Interviewer: Which surface of the target, an Acinetobacter thioredoxin family protein, does this 94-residue minibinder cover?

Designer: A short helix and nearby loops, where exposed hydrophobic side chains lie among charged ones. All structures and binding effects here come from computation, with nothing measured.

Interviewer: The target reads: MKNMIDYTEDNAHDFEWFDGFAIIRFYADWCQPCVQHTHTFTCFVTQMSQDYPELKFGQVNIDHSPIVTLRHKVFGLPAILVFYQGQIIHRIAGLKSAHELRVIVYKILTNYLSQ

The starting binder reads: MSEEEEEVKEDEEMLKEMLSMALKSLPSAKSKEGMLKPFKVIRTIARHLIKEAKREIKESEDEEVREAAKAELKLAKKYLKKAEEEMEKIKKMQ

Folding the sequences together gives this model.
């Protein structure tokens, strides 16, 4: 996926210091709901990237990046965190459909952009 | 509740949830390595928290910060022990 970055301990600062919106998925290989939700998240990223090319999308495998995971207080998996200017502004929990994810993120974007 | 006390509580909820997910993953794991991975995550986090808590206990001039660090240390040691115990059970499996 060209629109989605795999973040690790080494490059997490790229989204943590990004001066814009970043939408970051946290997952683990041993988390079956995470595995089952991978395609849904990928579809969501593809669709959102078409309309909002300025958004940064990525994912963190907690098996490889546990300290990044701790730093952002990720309680359960899968988790999707929305960052704006390096601050967490929303935490999306549960197995949302690609449509539900687009609606949630669209509302966030319009709220912040209309200010 | 102080910011320090809130953080200890958040770390406990995170570790508790991770342990629960790790235990639930065992029946579907396909290898010994797959069984160990979630507990290795918990162990890494717990070791990090222990190191940070020990530093705060030694270096902080604020009693409230030191007390929160002592609580964090106790919490992190608890979950380190739990993760290590599960890993030993897995390593002994045939």
């Amino acid at each position: 996926m060209k629109n989605m970055i795999d973040y690790t301990e080494d490059n997490a600062h790229d989204f943590e210091w990004f001066d814009g919106f970043a939408i970051i998925r946290f997952y683990a290989d041993w988390c079956q709901p995470c595995v089952q939700h991978t395609h849904t998240f990928t579809c969501f990223v593809t669709q959102m990237s078409q309309d909002y090319p300025e958004l940064k999308f990525g994912q963190v495998n907690i098996d490889h990046s546990p300290i990044v995971t701790l730093r952002h207080k990720v309680f359960g998996l899968p988790a999707i965190l929305v960052f704006y200017q390096g601050q967490i502004i929303h935490r999306i929990a549960g197995l949302k459909s690609a449509h539900e994810l687009r609606v949630i993120v669209y509302k966030i974007l319009t709220n912040y952009l209309s200010q | 509740m102080s910011e320090e006390e809130e953080e200890v509580k958040e770390d406990e909820e995170m570790l508790k949830e991770m342990l629960s997910m790790a235990l639930k993953s065992l029946p579907s794991a396909k290898s010994k390595e797959g069984m160990l991975k979630p507990f290795k995550v918990i162990r890494t986090i717990a070791r990090h928290l222990i190191k940070e808590a020990k530093r705060e206990i030694k270096e902080s001039e604020d009693e409230e910060v030191r007390e929160a660090a002592k609580a964090e240390l106790k919490l992190a040691k608890k979950y380190l022990k739990k993760a290590e115990e599960e890993m030993e059970k897995i390593k002994k499996m045939q």

How do they meet?

Designer: The binder's first helix runs past target K73, F75 and W30. Its second covers target D29, W30 and the stretch from I62 to L70. Replacements are always in the binder, and each step is compared with the parent sequence, the best so far.

Interviewer: Binder E7 forms a salt bridge with target K73, and L49 rests on target L70. E7→I with L49→R: good idea or bad for binding?

Designer: Bad; predicted binding drops sharply, and no reliable pose emerges. Isoleucine cannot pair with lysine, and arginine brings charge to a hydrophobic contact, so either could be responsible.

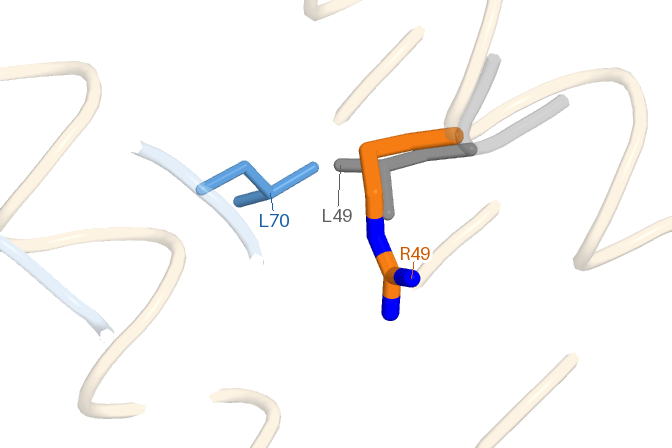
L49→R beside target L70, with the old side chain gray, the new one orange and target residues blue. The close-ups each come from a single predicted structure, whose polar contacts are dashed; the text goes by what most predictions agree on, which may be fewer bonds.

Interviewer: M21 lies against target W30, G76 and L77, and V41 against target I62 and D63. Up, down or flat after M21→E and V41→I?

Designer: Far down, by prediction, with no trustworthy placement. Burying a carboxylate against tryptophan and leucine is probably costly, though the larger isoleucine may also crowd its site.

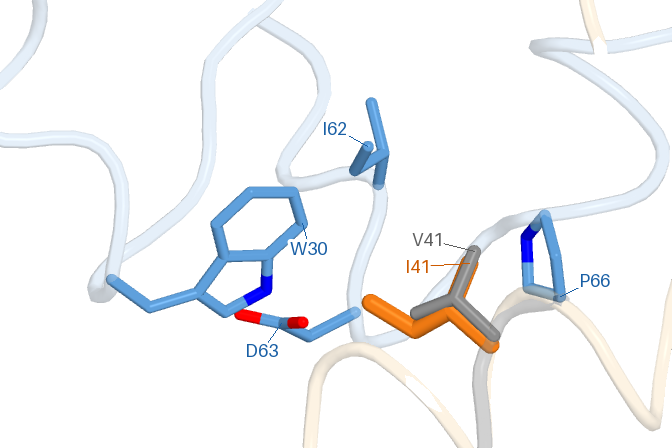
V41→I, overlaid on the parent's pose, with target W30, I62, D63 and P66.

Interviewer: Now M21→E comes with K37→S, whose lysine pairs with target D29 and touches D63. Is binding worse or better?

Designer: Much worse in the model. The binder shifts: E21 meets target F75, S37 hydrogen-bonds to the L77 backbone, and binder E17 takes over from E7 and D11 at target K73. The new contacts apparently cannot make up for those surrendered.

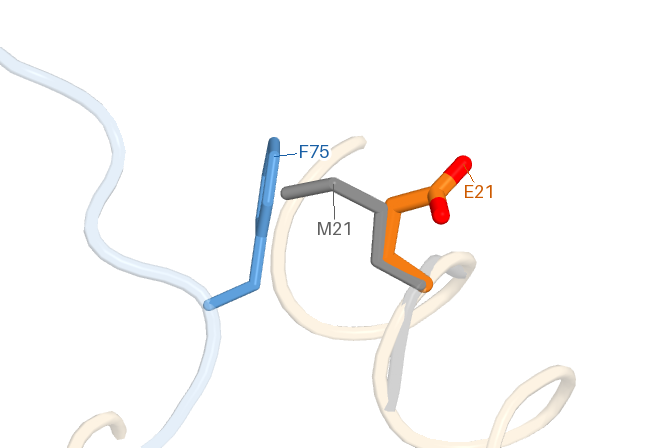
M21→E near target F75, with the old binder overlaid on the new pose.

Interviewer: In the first helix, E7 pairs with target K73, E10 touches F75, and M14 covers T69, L70, V74 and F75. Would E7→D, E10→L and M14→V help or hurt?

Designer: They help, the prediction says, and all three enter the parent sequence. D7 keeps the salt bridge, L10 lies along target K73, and V14 fits against L70, K73 and F75. Compact hydrophobic groups may suit the lysine's carbon chain and the neighboring ring, but individual credit is unclear.

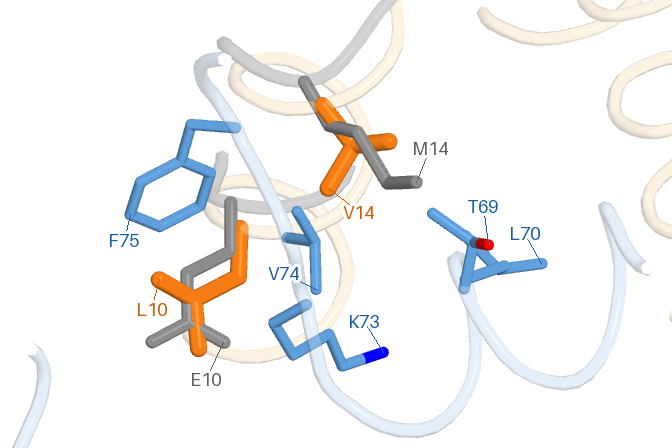
M14→V and E10→L with target T69, L70, K73, V74 and F75.

Interviewer: E17 leans on target F75, while M18 only grazes I62, T69, V74 and F75. Tell me whether E17→N with M18→L gains or loses affinity.

Designer: It gains predicted affinity, and both are carried forward. N17 still touches target F75 and adds a hydrogen bond to its backbone, while L18 just brushes I62. An amide can donate a hydrogen bond where a carboxylate cannot, a plausible benefit, although L18 may contribute too.

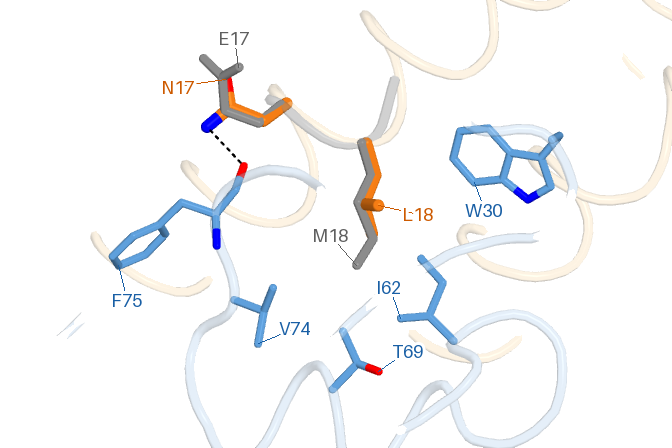
E17→N and M18→L with target W30, I62, T69, V74 and F75.

Interviewer: M21 sits against target W30, G76 and L77, and T44 against P66. Are M21→W and T44→Y a good idea?

Designer: A bad one; modelled binding falls steeply. W21 reaches target W30, C31 and L77, and Y44 covers P66 and I67, but the binder moves and V41 loses target I62. The bulky rings may prevent the helices from seating properly.

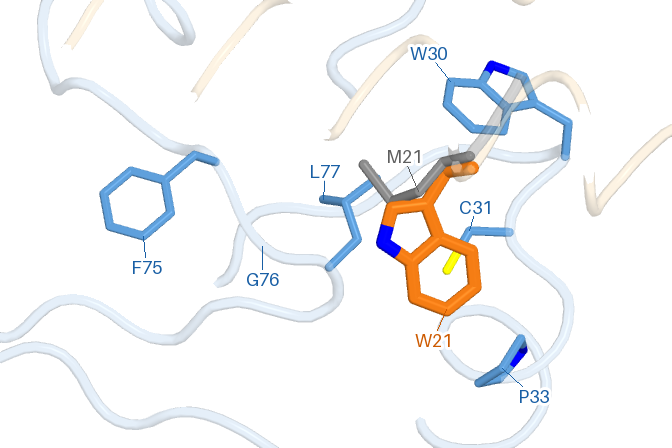
M21→W with target W30, C31, P33, F75, G76 and L77.

Interviewer: L10 now touches target K73 and F75, and E13 touches F75. Up, down or flat with L10→H and E13→R?

Designer: Down, as computed. Both keep their partners, yet binder D11 loses its salt bridge to K73 and M21 slips off target G76. Perhaps the more polar histidine suits this spot less than leucine, but the pair leaves that unsettled.

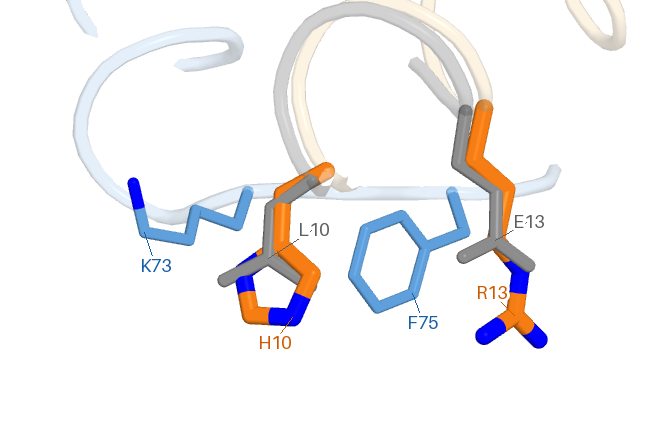
L10→H and E13→R beside target K73 and F75.

Interviewer: D11 pairs with target K73, K37 with D29, and L49 touches L70. Is binding worse or better with D11→E, K37→H and L49→F?

Designer: Predicted to be far worse, with no dependable complex. Histidine is shorter than lysine and mostly neutral, so it would probably give up the D29 pairing. The two enlarged side chains could also interfere.

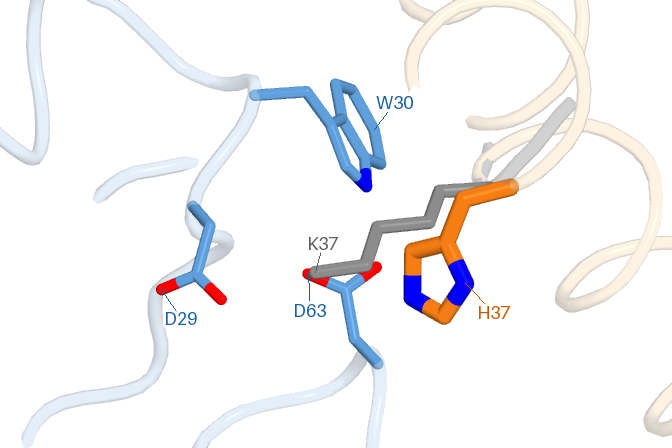
K37→H, overlaid on the parent's pose, with target D29, W30 and D63.

Interviewer: P38 sits against target W30, and L49 against L70. Would P38→L and L49→Y help or hurt?

Designer: Hurt badly, going by the model, which cannot place the binder with confidence. Proline's compact ring may fit the tryptophan especially well, or tyrosine may be too large beside L70.

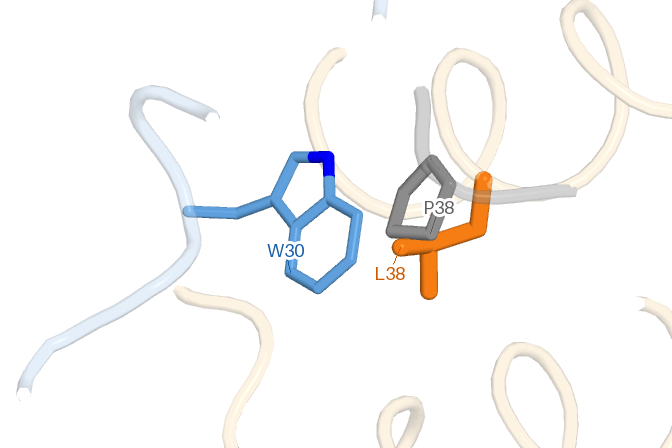
P38→L beside target W30.

Interviewer: Take L10, on target K73 and F75, and K37, paired with D29. Does L10→Y with K37→A gain or lose affinity?

Designer: It loses a great deal of predicted affinity. Y10 keeps both partners, whereas A37 hardly reaches target W30 and D63. The missing salt bridge is the likeliest cause, though tyrosine is not cleared.

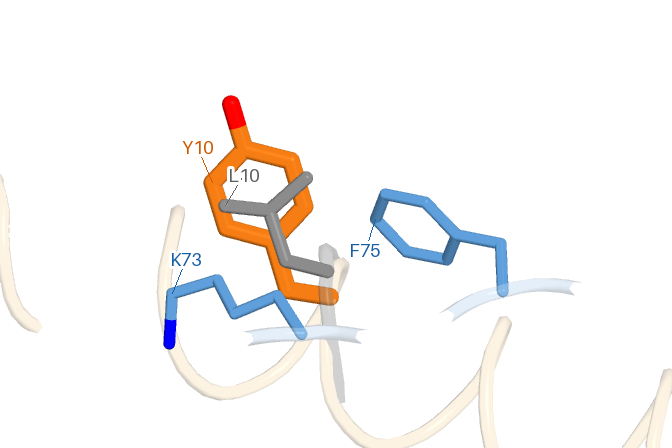
L10→Y with target K73 and F75.

Interviewer: What about L10→E and D11→Q, where the leucine touches target K73 and F75 and the aspartate pairs with K73? Good idea or bad?

Designer: Bad; computed binding drops. E10 keeps both contacts and forms its own salt bridge to K73, but Q11 merely skims target L70, and M21 loses G76. Moving the acid one position along, at leucine's expense, seems an unequal trade.

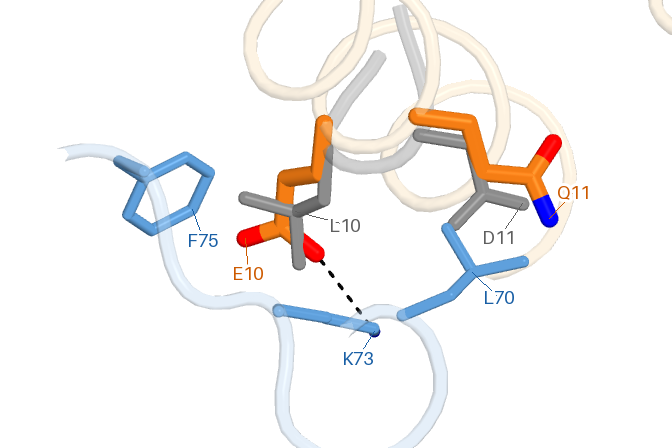
L10→E and D11→Q with target L70, K73 and F75.

Interviewer: M21 contacts target W30, G76 and L77, while I45 spans P66 and L70. Up, down or flat after M21→R and I45→V?

Designer: Sharply down in the prediction, without a credible pose. Arginine puts charge into a largely nonpolar site, and valine offers the target helix less surface. Both could matter.

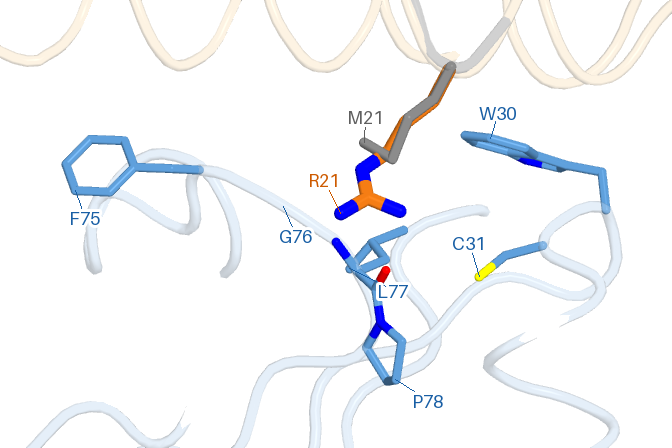
M21→R, overlaid on the parent's pose, with target W30, C31, F75, G76, L77 and P78.

Interviewer: L10 touches target K73 and F75, K37 pairs with D29, and I45 covers P66 and L70. Worse or better with L10→F, K37→L and I45→G?

Designer: Much worse, as modelled, and the placement is unreliable. Leucine cannot form the salt bridge, while glycine removes a packing side chain and tends to loosen helices. The phenylalanine's effect cannot be separated out.

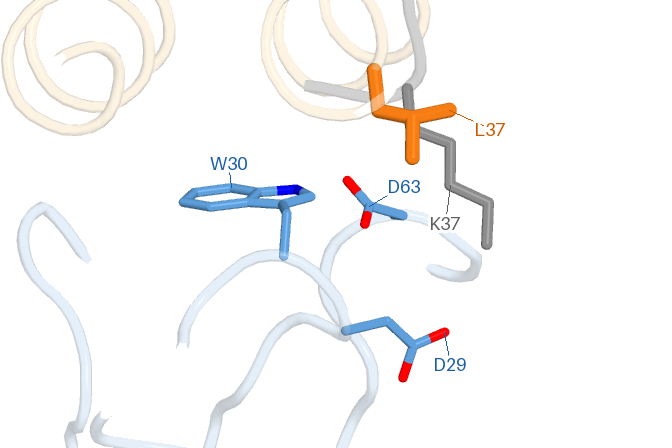
K37→L with target D29, W30 and D63.

Interviewer: In this parent's model, D7 makes only faint contact with target K73, and P38 rests on W30. Would D7→R and P38→I help or hurt?

Designer: They are predicted to hurt greatly. R7 still grazes K73 and I38 still meets W30, so the contacts don't explain it. Repulsion between positive charges, or the loss of proline's shape, might.

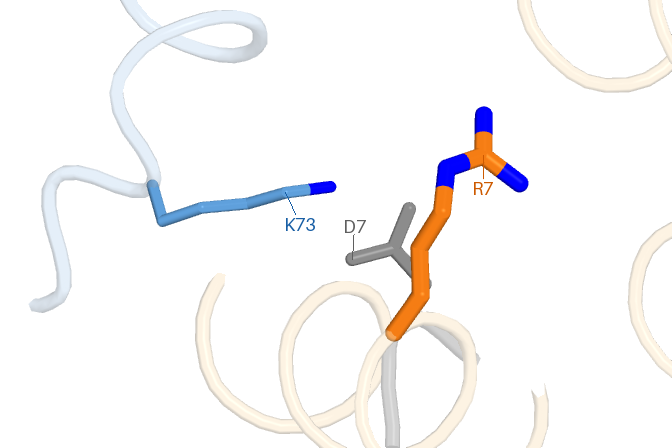
D7→R near target K73.

Interviewer: E13 touches target F75, and G34, in the second helix, has no lasting contact. Tell me whether E13→R with G34→M gains or loses affinity.

Designer: It gains, by prediction, and becomes the parent sequence. R13 stays on F75, M34 settles against target D29 and W30, and binder K37 picks up packing with W30 and D63, though N17 loses its packing on F75. Methionine plausibly fills empty space. E13→R also appeared in a losing pair, so its own effect is uncertain.

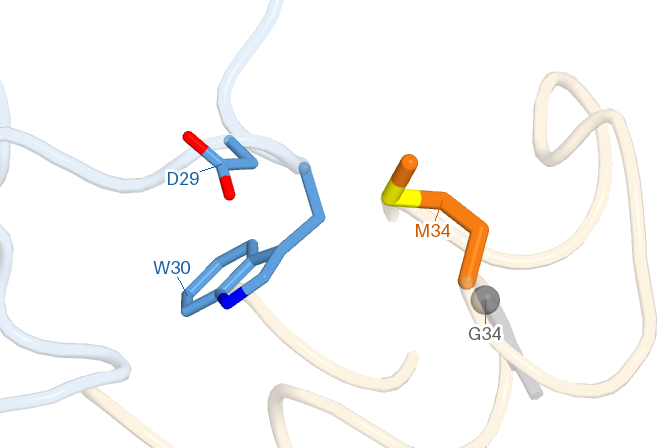
G34→M with target D29 and W30.

Interviewer: M21 and P38 both touch target W30, and M21 also reaches G76 and L77. M21→A with P38→V: good idea or bad?

Designer: Bad; expected binding falls a long way, with no convincing pose. Alanine probably leaves a gap, and valine may fit the tryptophan less well than proline.

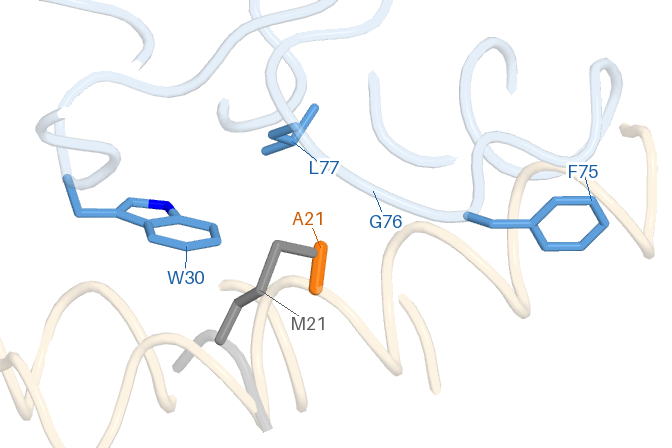
M21→A, overlaid on the parent's pose, with target W30, F75, G76 and L77.

Interviewer: Which design comes out best overall?

Designer: The one carrying E7→D, E10→L, E13→R, M14→V, E17→N, M18→L and G34→M. Its predicted binding is far better than the start's, and its interface is modelled with confidence.

Its sequence is: MSEEEEDVKLDERVLKNLLSMALKSLPSAKSKEMMLKPFKVIRTIARHLIKEAKREIKESEDEEVREAAKAELKLAKKYLKKAEEEMEKIKKMQ

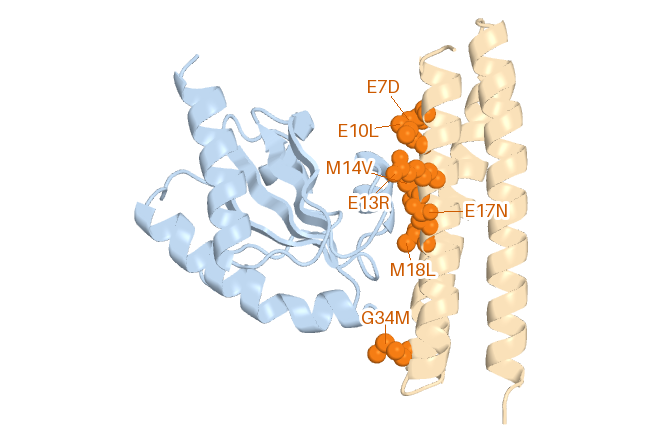
The final complex, with the target pale blue, the binder pale orange and side chains that differ from the start as orange spheres.

Interviewer: What does this target want from a binder?

Designer: The predictions favor surrounding target W30 with flexible methionines at binder positions 21 and 34 and a compact proline at 38, with lysine at 37 to pair with target D29. At target K73 and F75, they favor acids at binder 7 and 11, modest hydrophobic residues at 10 and 14, arginine at 13 against the ring, and an amide at 17 for the backbone. Binder V41, T44, I45, H48 and L49 cover the target from I62 to L70, mostly through nonpolar packing.

Replacements always came in groups, so single positions remain inferences. Still, every variant that altered binder M21, K37, P38 or L49 fares far worse in the model. The predictions argue against breaking the salt bridges, putting charge into hydrophobic contacts, and enlarging or trimming side chains that already fit.